Engineer: The target is a TIR domain-containing protein from Gammaproteobacteria.

Target sequence: MTKKVFISYSHKDEAFKDSLIEYLSSLKRRGVIESWNDREIKAGDEWSDEINAHLNDADIVLLLISSSFNASEYCTSTELKGALEKHENSEALVIPIILRACDWQDLPYSKLQGLPKDGRPIQSWGDEDEAWLDVIGGIKKSIENFKKKIMPSKQA

Starting binder sequence: QPPPYDPPIRPLVLEILDNGRFNATMFLLDPRGRPWIARIPGATAREIREFEREIDRRLRAAAQ

Here is the predicted structure of the unmutated complex.
């Protein structure tokens, strides 16, 4: 089963996003690859509508938290507010990932349980690879718990 | 006039495929704040990283 992940990150945290994606690739690694790379870059006249559609369809929403992320106007955006409401209603899985030490106690996502464990920022771990492994493990556990909650009788 | 402010937030949508690759859709703002959508089907993590860097280079060059 393919998992759809919506990730919100600050451009300043691009290196952390790159690491996350590398670790996400380890969630599935099977089979022979047959693909064509057809890249596309377009002006996004319907940008907001497409973002909302993907957000509504995503299995998991990951927020990459840092002082740069917290300073953005995204923290008060309709998109984030909608995702957090869906999370409270068990309609989406929203997970904060704490990249760097920052003050986020007054922000809307402060009451969510974040990763790595205990909310320790990835930078505070002595070994960043261990922090990412903990993040991936936490994501797997959260997915399993969410599936049990919404699909108790849906077996094919 | 004040310069464009960082940090722009980037939504990135990944469909994780069975072979460890991704169908990726990235939402970017150019330096003038204009929205762009970039799509990469069947990409590795490395290809997504390289593509984002290439897009940033193109968008910055186009804004000069």
């Amino acid at each position: 089963m393919t998992k759809k992940v919506f990730i919100s990150y600050s451009h300043k945290d691009e290196a952390f996003k790159d690491s996350l994606i590398e670790y996400l690739s380890s969630l599935k690694r099977r089979g022979v690859i047959e693909s064509w790379n057809d890249r596309e870059i377009k002006a996004g006249d319907e940008w907001s509508d497409e973002i909302n559609a993907h957000l509504n369809d995503a299995d998991i929403v990951l927020l990459l938290i840092s002082s740069s992320f917290n300073a953005s106007e995204y923290c008060t955006s309709t998109e984030l507010k909608g995702a957090l409401e869906k999370h409270e209603n068990s309609e989406a899985l929203v997970i904060p990932i704490i990249l760097r030490a920052c003050d986020w106690q007054d922000l809307p996502y402060s009451k969510l349980q974040g990763l790595p464990k205990d909310g320790r920022p990835i930078q505070s771990w002595g070994d960043e690879d261990e922090a990412w492994l903990d993040v991936i493990g936490g994501i797997k556990k959260s997915i399993e718990n969410f599936k049990k909650k919404i699909m108790p009788s849906k077996q094919a | 006039q004040p310069p464009p402010y960082d940090p722009p937030i980037r939504p990135l949508v990944l469909e994780i495929l069975d072979n460890g690759r991704f169908n990726a859709t990235m939402f970017l703002l150019d330096p003038r704040g204009r929205p762009w959508i970039a799509r990469i089907p069947g990409a590795t993590a490395r290809e997504i990283r390289e593509f984002e860097r290439e897009i940033d280079r193109r968008l910055r060059a186009a804004a000069q």

Analyst: All structures and outcomes here come from a prediction model, not from measurement, so real binding may differ.

Engineer: The first variant changes binder leucine 12 to phenylalanine in strand 1, phenylalanine 22 to lysine in strand 2, and arginine 58 to tyrosine in the helix. What happens?

Analyst: Predicted affinity falls sharply, with no reliable placement of the binder. In the starting design, Leu12 pairs its backbone with target Ile7 and rests against Ile7, Lys17 and Ile21, while Phe22 covers target Ile21, Leu24 and Ser25. Arg58 only grazes the target. Extra bulk or charge on this largely hydrophobic surface could be responsible, but the replacements cannot be separated. The start remains the reference.

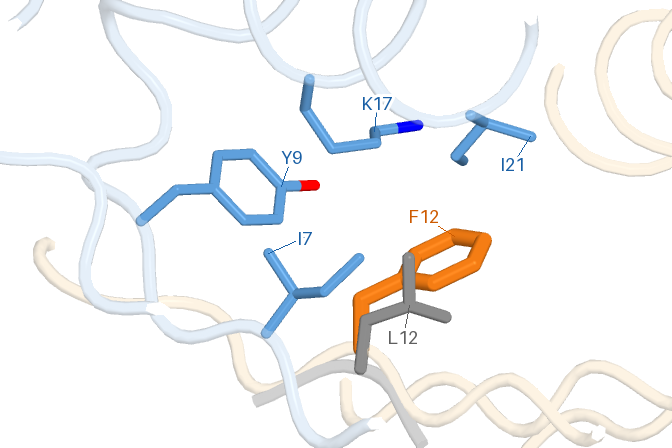
Leucine 12 to phenylalanine, with the old side chain gray, the new one orange, and target Ile7, Tyr9, Lys17 and Ile21 blue. The close-ups each come from a single predicted structure, whose polar contacts are dashed; the text follows the consensus of the predictions, so the two can differ.

Engineer: What about proline 7 to glutamine in the opening loop, proline 11 to phenylalanine in strand 1, and leucine 29 to methionine in strand 2?

Analyst: The predicted effect is positive, and this variant becomes the reference. Pro11 contacts target Phe6 and Ile51; Phe11 keeps those and also reaches Ser8, Trp47 and Tyr74. Gln7 makes little contact, like the proline, and Met29 lies against target Trp47 as the leucine does. Filling an aromatic pocket with a ring is the likeliest explanation, though Phe11 is not tested alone.

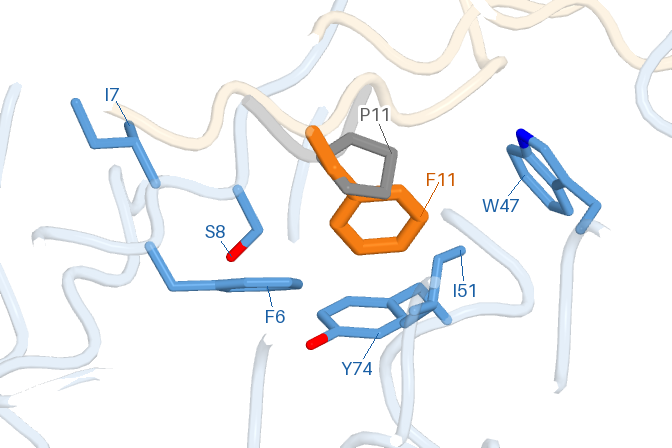
Proline 11 to phenylalanine among target Phe6, Ile7, Ser8, Trp47, Ile51 and Tyr74.

Engineer: Next is phenylalanine 27 to histidine, in strand 2.

Analyst: Predicted affinity holds steady, so the reference stands. Phe27 sits against target Trp47, Glu50, Ile51 and His54. Histidine loses Glu50 but adds a hydrogen bond to His54, while binder Arg39 loses its salt bridge to Glu50. The smaller, more polar ring may gain about as much as it gives up.

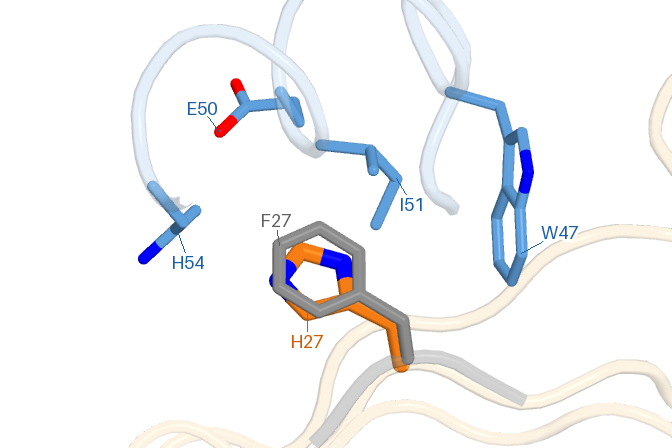
Phenylalanine 27 to histidine beside target Trp47, Glu50, Ile51 and His54.

Engineer: And glutamate 52 to glycine, in the helix?

Analyst: The predicted effect is neutral, and Glu52 stays. Glycine gives up a hydrogen bond to target Tyr9 and a salt bridge to Lys17, but also removes a negative charge from beside target Glu14 and Asp18. Binder Arg10 gains a salt bridge to Glu14. Attraction and repulsion may roughly cancel for this glutamate.

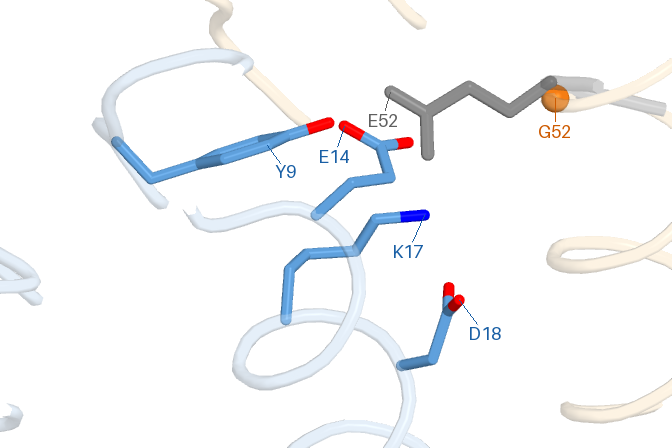
Glutamate 52 to glycine near target Tyr9, Glu14, Lys17 and Asp18.

Engineer: Suppose strand 1 takes leucine 14 to glutamine and leucine 17 to lysine, and the helix takes arginine 49 to tyrosine.

Analyst: Predicted affinity falls, and the variant is dropped. Gln14 keeps the backbone bond to target Val5 but loses the leucine's contact with Ile7 and Ile21. Position 17 goes from brushing target Lys28 to no stable contact, and Tyr49 meets target Asp18 as the arginine does. A polar amide on a hydrophobic patch is a plausible cause, but all three replacements could contribute.

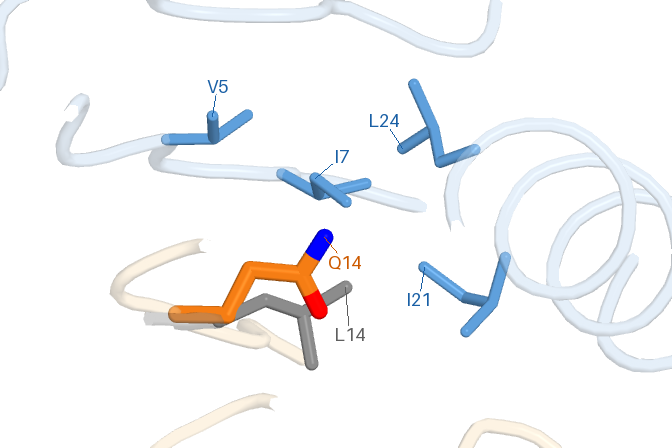
Leucine 14 to glutamine with target Val5, Ile7, Ile21 and Leu24.

Engineer: Back in strand 2, how does phenylalanine 27 to tryptophan fare?

Analyst: It leaves predicted affinity about where it is. Tryptophan touches the same target residues, Trp47, Glu50, Ile51 and His54, so the larger ring finds no new partner. Together with the histidine result, this suggests a site that accepts rings of different sizes. The reference keeps Phe27.

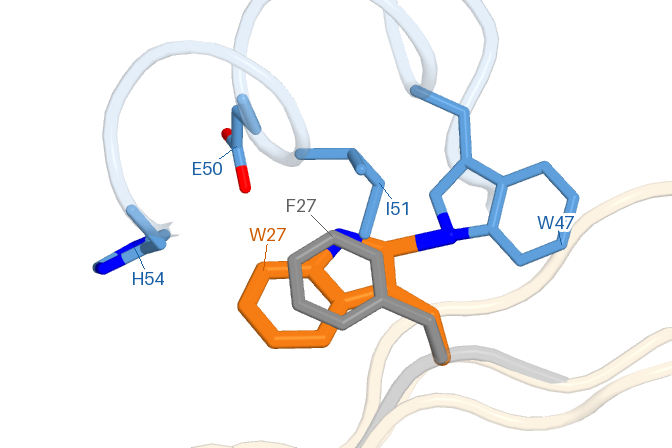
Phenylalanine 27 to tryptophan beside target Trp47, Glu50, Ile51 and His54.

Engineer: What does alanine 45 to valine do in the helix?

Analyst: There is no appreciable predicted effect, and alanine stays. Both side chains rest on target Ile21 and Glu22. Elsewhere, binder Glu47 gains a hydrogen bond to target Trp36, and binder Glu54 loses a salt bridge to target Arg39. The extra methyl groups seem to fit without adding anything useful.

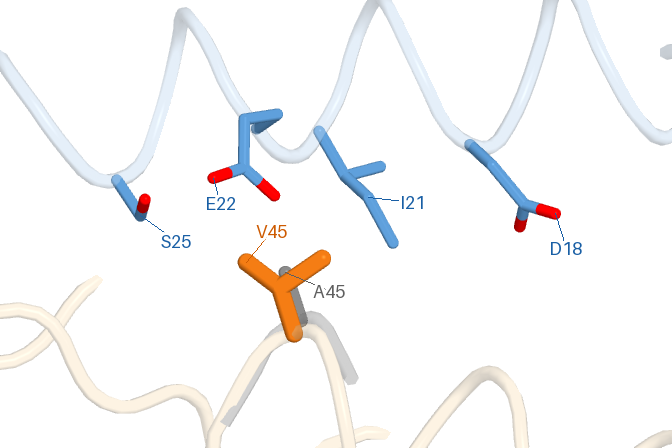
Alanine 45 to valine near target Asp18, Ile21, Glu22 and Ser25.

Engineer: Now take phenylalanine 22 to histidine, in strand 2.

Analyst: Predicted affinity is essentially unchanged, as is the reference. Histidine trades the phenylalanine's packing against target Ile21, Leu24 and Ser25 for a hydrogen bond to Ser25. That hydroxyl may let a polar ring make up for lost hydrophobic contact.

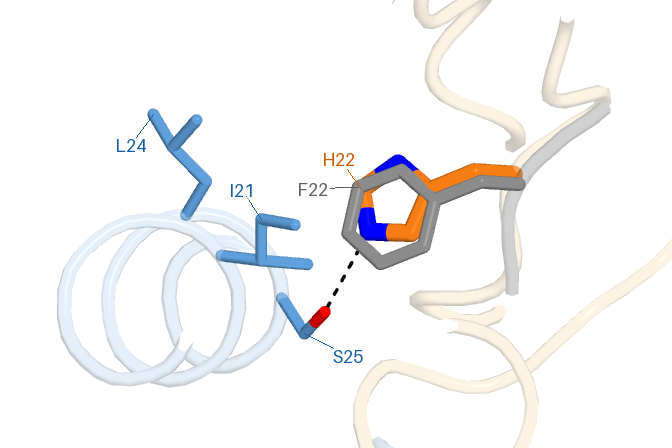
Phenylalanine 22 to histidine with target Ile21, Leu24 and Ser25.

Engineer: This variant combines isoleucine 9 to tyrosine and leucine 17 to tryptophan in strand 1 with arginine 58 to methionine in the helix.

Analyst: Together they have a neutral predicted effect, so none is kept. Ile9 touches target Tyr9, Ser10, Phe69, Ser72 and Tyr74, whereas the tyrosine retains only Tyr74 and picks up Glu73. Trp17 reaches target Val32, Ile33 and Glu34, and Met58 settles on Ile41, where the old side chains hardly engage the target. Gains there could mask a loss at position 9.

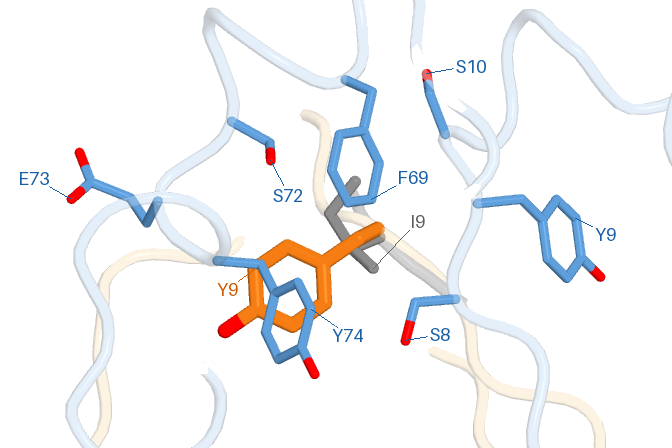
Isoleucine 9 to tyrosine among target Ser8, Tyr9, Ser10, Phe69, Ser72, Glu73 and Tyr74.

Engineer: In strand 3, what comes of tryptophan 36 to glutamine?

Analyst: Predicted affinity barely moves, and Trp36 remains. The tryptophan lies on target Lys42 and Ala43, while glutamine only skims that stretch. The neighboring backbone bonds, from binder Pro35 to target Gly44 and binder Ile37 to target Lys42, persist and may matter more than the ring.

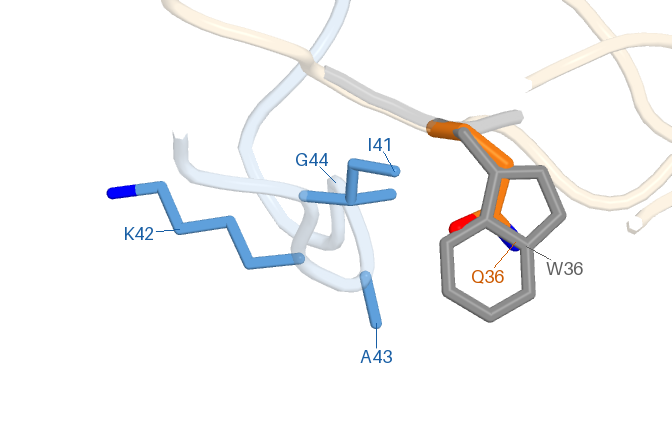
Tryptophan 36 to glutamine along target Ile41, Lys42, Ala43 and Gly44.

Engineer: And methionine 29 to isoleucine, in strand 2?

Analyst: The predicted effect is negligible, so Met29 stays. Isoleucine contacts target Trp47 just as methionine and the original leucine do. A medium-sized hydrophobic side chain appears sufficient against that ring, whether branched or not.

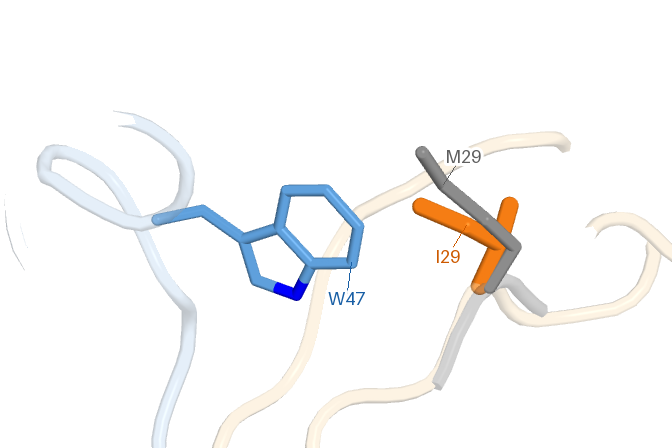
Methionine 29 to isoleucine against target Trp47.

Engineer: Consider the binder's arginine 39 to leucine, in strand 3.

Analyst: Predicted affinity stays level, and the arginine is retained. Leucine preserves the backbone bond to target Glu40 and leans on that residue. It loses the salt bridge to target Glu50, but also ends the like-charge approach to Lys42. Those changes may offset each other.

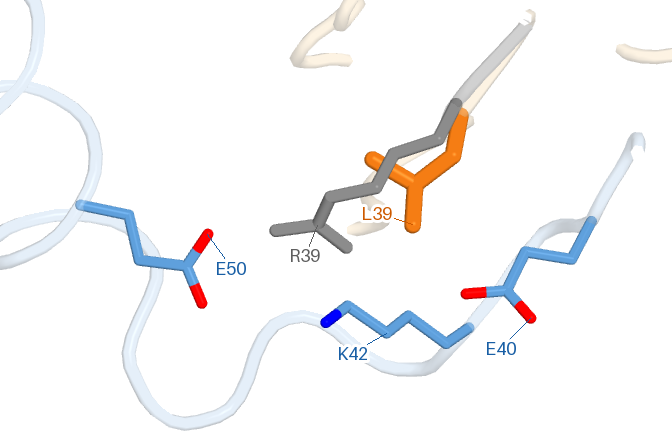
Binder arginine 39 to leucine near target Glu40, Lys42 and Glu50.

Engineer: What if arginine 39 to aspartate comes with aspartate 18 to glutamine, in the loop after strand 1, and isoleucine 48 to lysine, in the helix?

Analyst: The predicted effect is strongly negative, and the reference stands. Asp39 loses both the Glu50 salt bridge and the backbone bond to target Glu40. Gln18 loses the aspartate's salt bridge to target Lys28 and its backbone bond to Arg30. Lys48 gives up contact with target Ile21 and brings positive charge near Lys17. Since leucine is tolerated at 39, losing the arginine is probably not the whole story. Mismatched charges could be involved, but no replacement is isolated.

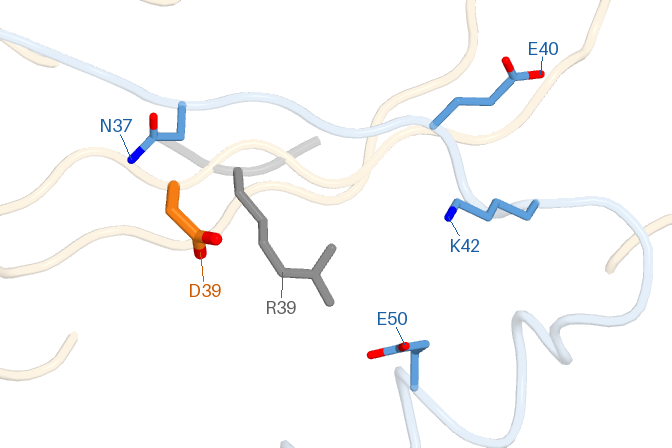
Binder arginine 39 to aspartate with target Asn37, Glu40, Lys42 and Glu50.

Engineer: How about isoleucine 9 to valine, in strand 1?

Analyst: Predicted affinity rises, making this variant the reference. Valine keeps contact with target Phe69, Ser72 and Tyr74 but lets go of Tyr9 and Ser10. Elsewhere, binder Ile37 gains packing on target Lys42, and Leu12 loses it on Ile7. The shorter branched side chain may sit more comfortably, though the contacts do not clearly explain the gain.

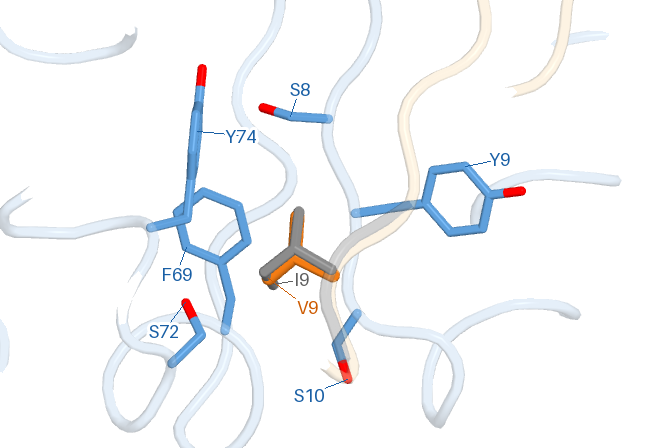
Isoleucine 9 to valine among target Ser8, Tyr9, Ser10, Phe69, Ser72 and Tyr74.

Engineer: Then proline 41 to isoleucine, in strand 3?

Analyst: No real change in affinity is predicted, so Pro41 stays. Both residues touch target Asp38, and isoleucine adds a backbone hydrogen bond to it. Unlike proline, it has an amide hydrogen to donate, but the added bond may merely replace one to water.

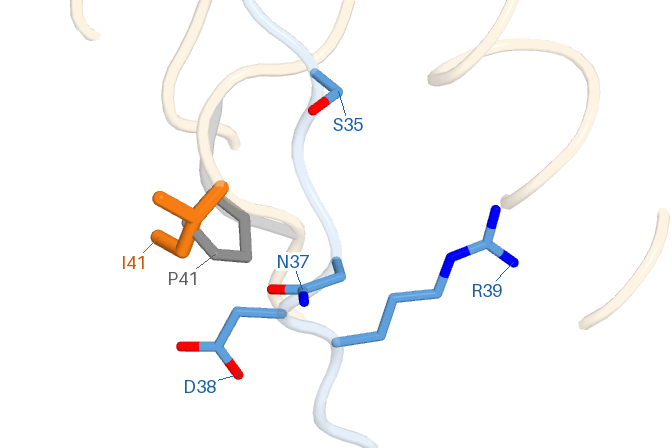
Proline 41 to isoleucine beside target Ser35, Asn37, Asp38 and Arg39.

Engineer: In the opening loop, what follows from proline 8 to leucine?

Analyst: This replacement has a positive predicted effect and joins the reference. Position 8 keeps its backbone bond to target His11, and the new contacts come from its neighbors. Binder Tyr5 now rests against His11 and hydrogen-bonds to it, and Asp6 pairs its backbone with target Lys12. Removing proline's constraint probably lets the binder's loop lie along the target's.

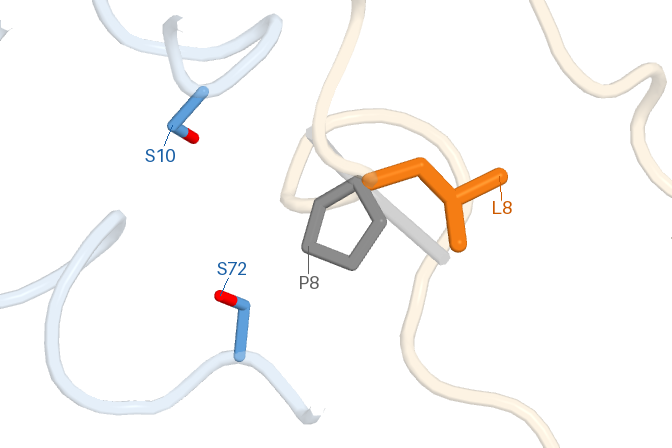
Proline 8 to leucine near target Ser10 and Ser72.

Engineer: Take glutamine 7 to histidine in that loop, plus leucine 12 to arginine and glutamate 15 to tryptophan in strand 1.

Analyst: Predicted affinity falls steeply, and the model cannot settle on a bound arrangement. The variant is discarded. In the reference, Gln7 makes a backbone hydrogen bond with target Ser10, and Glu15 just grazes Lys3. Leu12 nestles against target Ile7, Lys17 and Ile21, where arginine would put positive charge by hydrophobic residues and a lysine. Both variants that replace Leu12 lose a dependable placement, which points to that position, though each carries other changes.

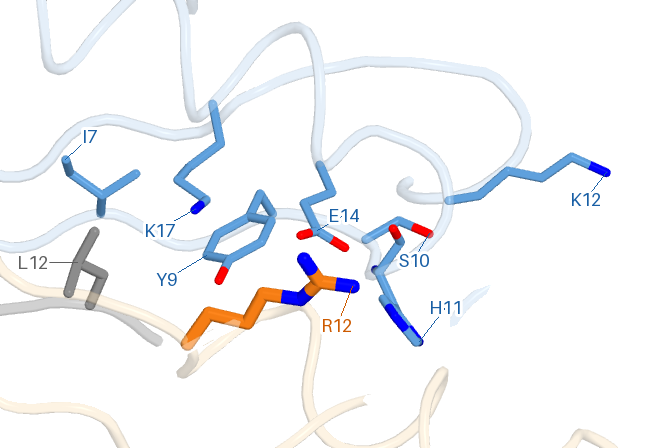
Leucine 12 to arginine, overlaid on the reference's pose, with target Ile7, Tyr9, Ser10, His11, Lys12, Glu14 and Lys17.

Engineer: What about isoleucine 48 to valine, in the helix?

Analyst: Predicted affinity is much the same, and Ile48 is kept. The shorter valine only brushes target Ile21, which isoleucine contacts properly. Binder Leu12, Leu14 and Phe22 also cover Ile21, which may make the loss affordable.

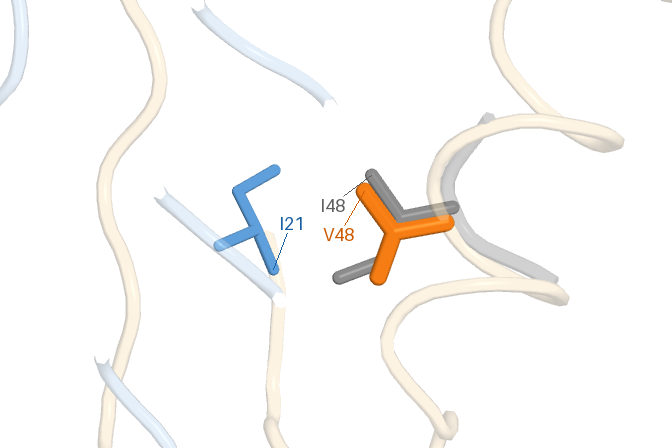
Isoleucine 48 to valine next to target Ile21.

Engineer: And glutamate 15 to aspartate, in strand 1?

Analyst: The predicted effect is negative, so Glu15 stays. Glutamate scarcely reaches target Lys3, while aspartate forms a salt bridge with Lys4. However, binder Leu14 loses contact with target Ile7, and Ile16 with Lys3 and Leu27. Aspartate is less suited to β-strands and may disturb its neighbors' packing more than the salt bridge repays.

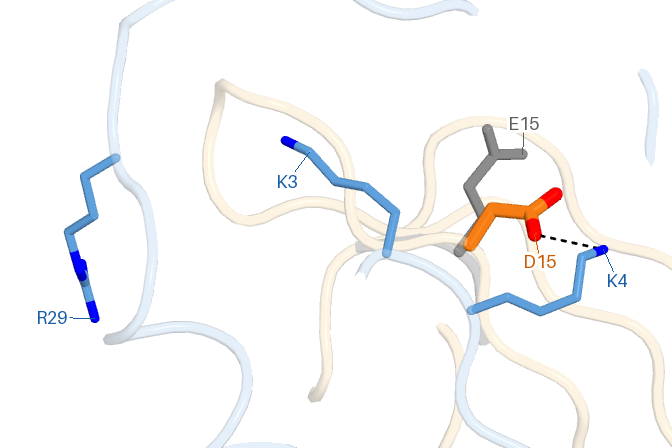
Glutamate 15 to aspartate near target Lys3, Lys4 and Arg29.

Engineer: Which design comes out best overall?

Analyst: The one carrying Gln7, Leu8, Val9, Phe11 and Met29. Its predicted affinity is far above the starting design's, and its interface is modelled with confidence.

Final binder sequence: QPPPYDQLVRFLVLEILDNGRFNATMFLMDPRGRPWIARIPGATAREIREFEREIDRRLRAAAQ

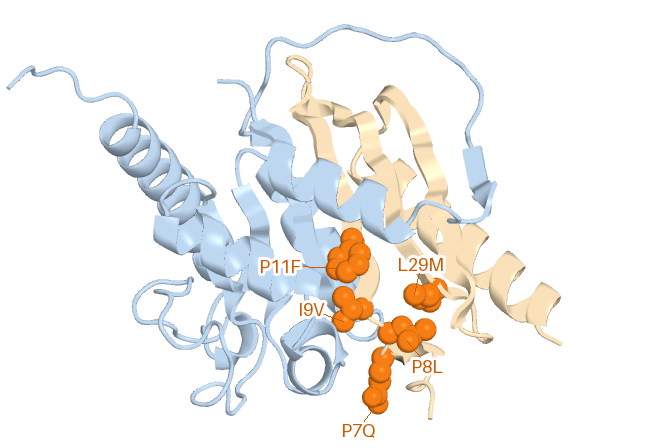
The final complex, with the target pale blue, the binder pale orange, and side chains that differ from the start as orange spheres.

Engineer: What does this target want from a binder?

Analyst: The predictions favor backbone pairing on two fronts. Binder positions 10, 12, 14 and 16 pair with target Tyr9, Ile7, Val5 and Lys3, while positions 35, 37 and 39 pair with target Gly44, Lys42 and Glu40. A non-proline residue such as leucine at 8 appears to extend the first pairing toward target Lys12.

Along strand 1, they favor a small branched side chain at 9, against target Phe69 and Tyr74, and probably an aromatic ring at 11, by target Phe6, Trp47 and Ile51. Leucines at 12 and 14 seem to suit target Ile7 and Ile21. Binder positions 22 and 27 accept more than one kind of ring, and 29 accepts different medium-sized hydrophobic residues. Individual replacements at 36, 41, 45, 48 and 52 make little predicted difference.

The predictions argue against aspartate at 15. On the weaker evidence of combined replacements, they also disfavor bulk or charge at 12, a polar side chain at 14, lysine at 22 or 48, and aspartate at 39. An added hydrogen bond or salt bridge does not by itself raise predicted affinity, so preserving the strand pairing and its hydrophobic packing comes first.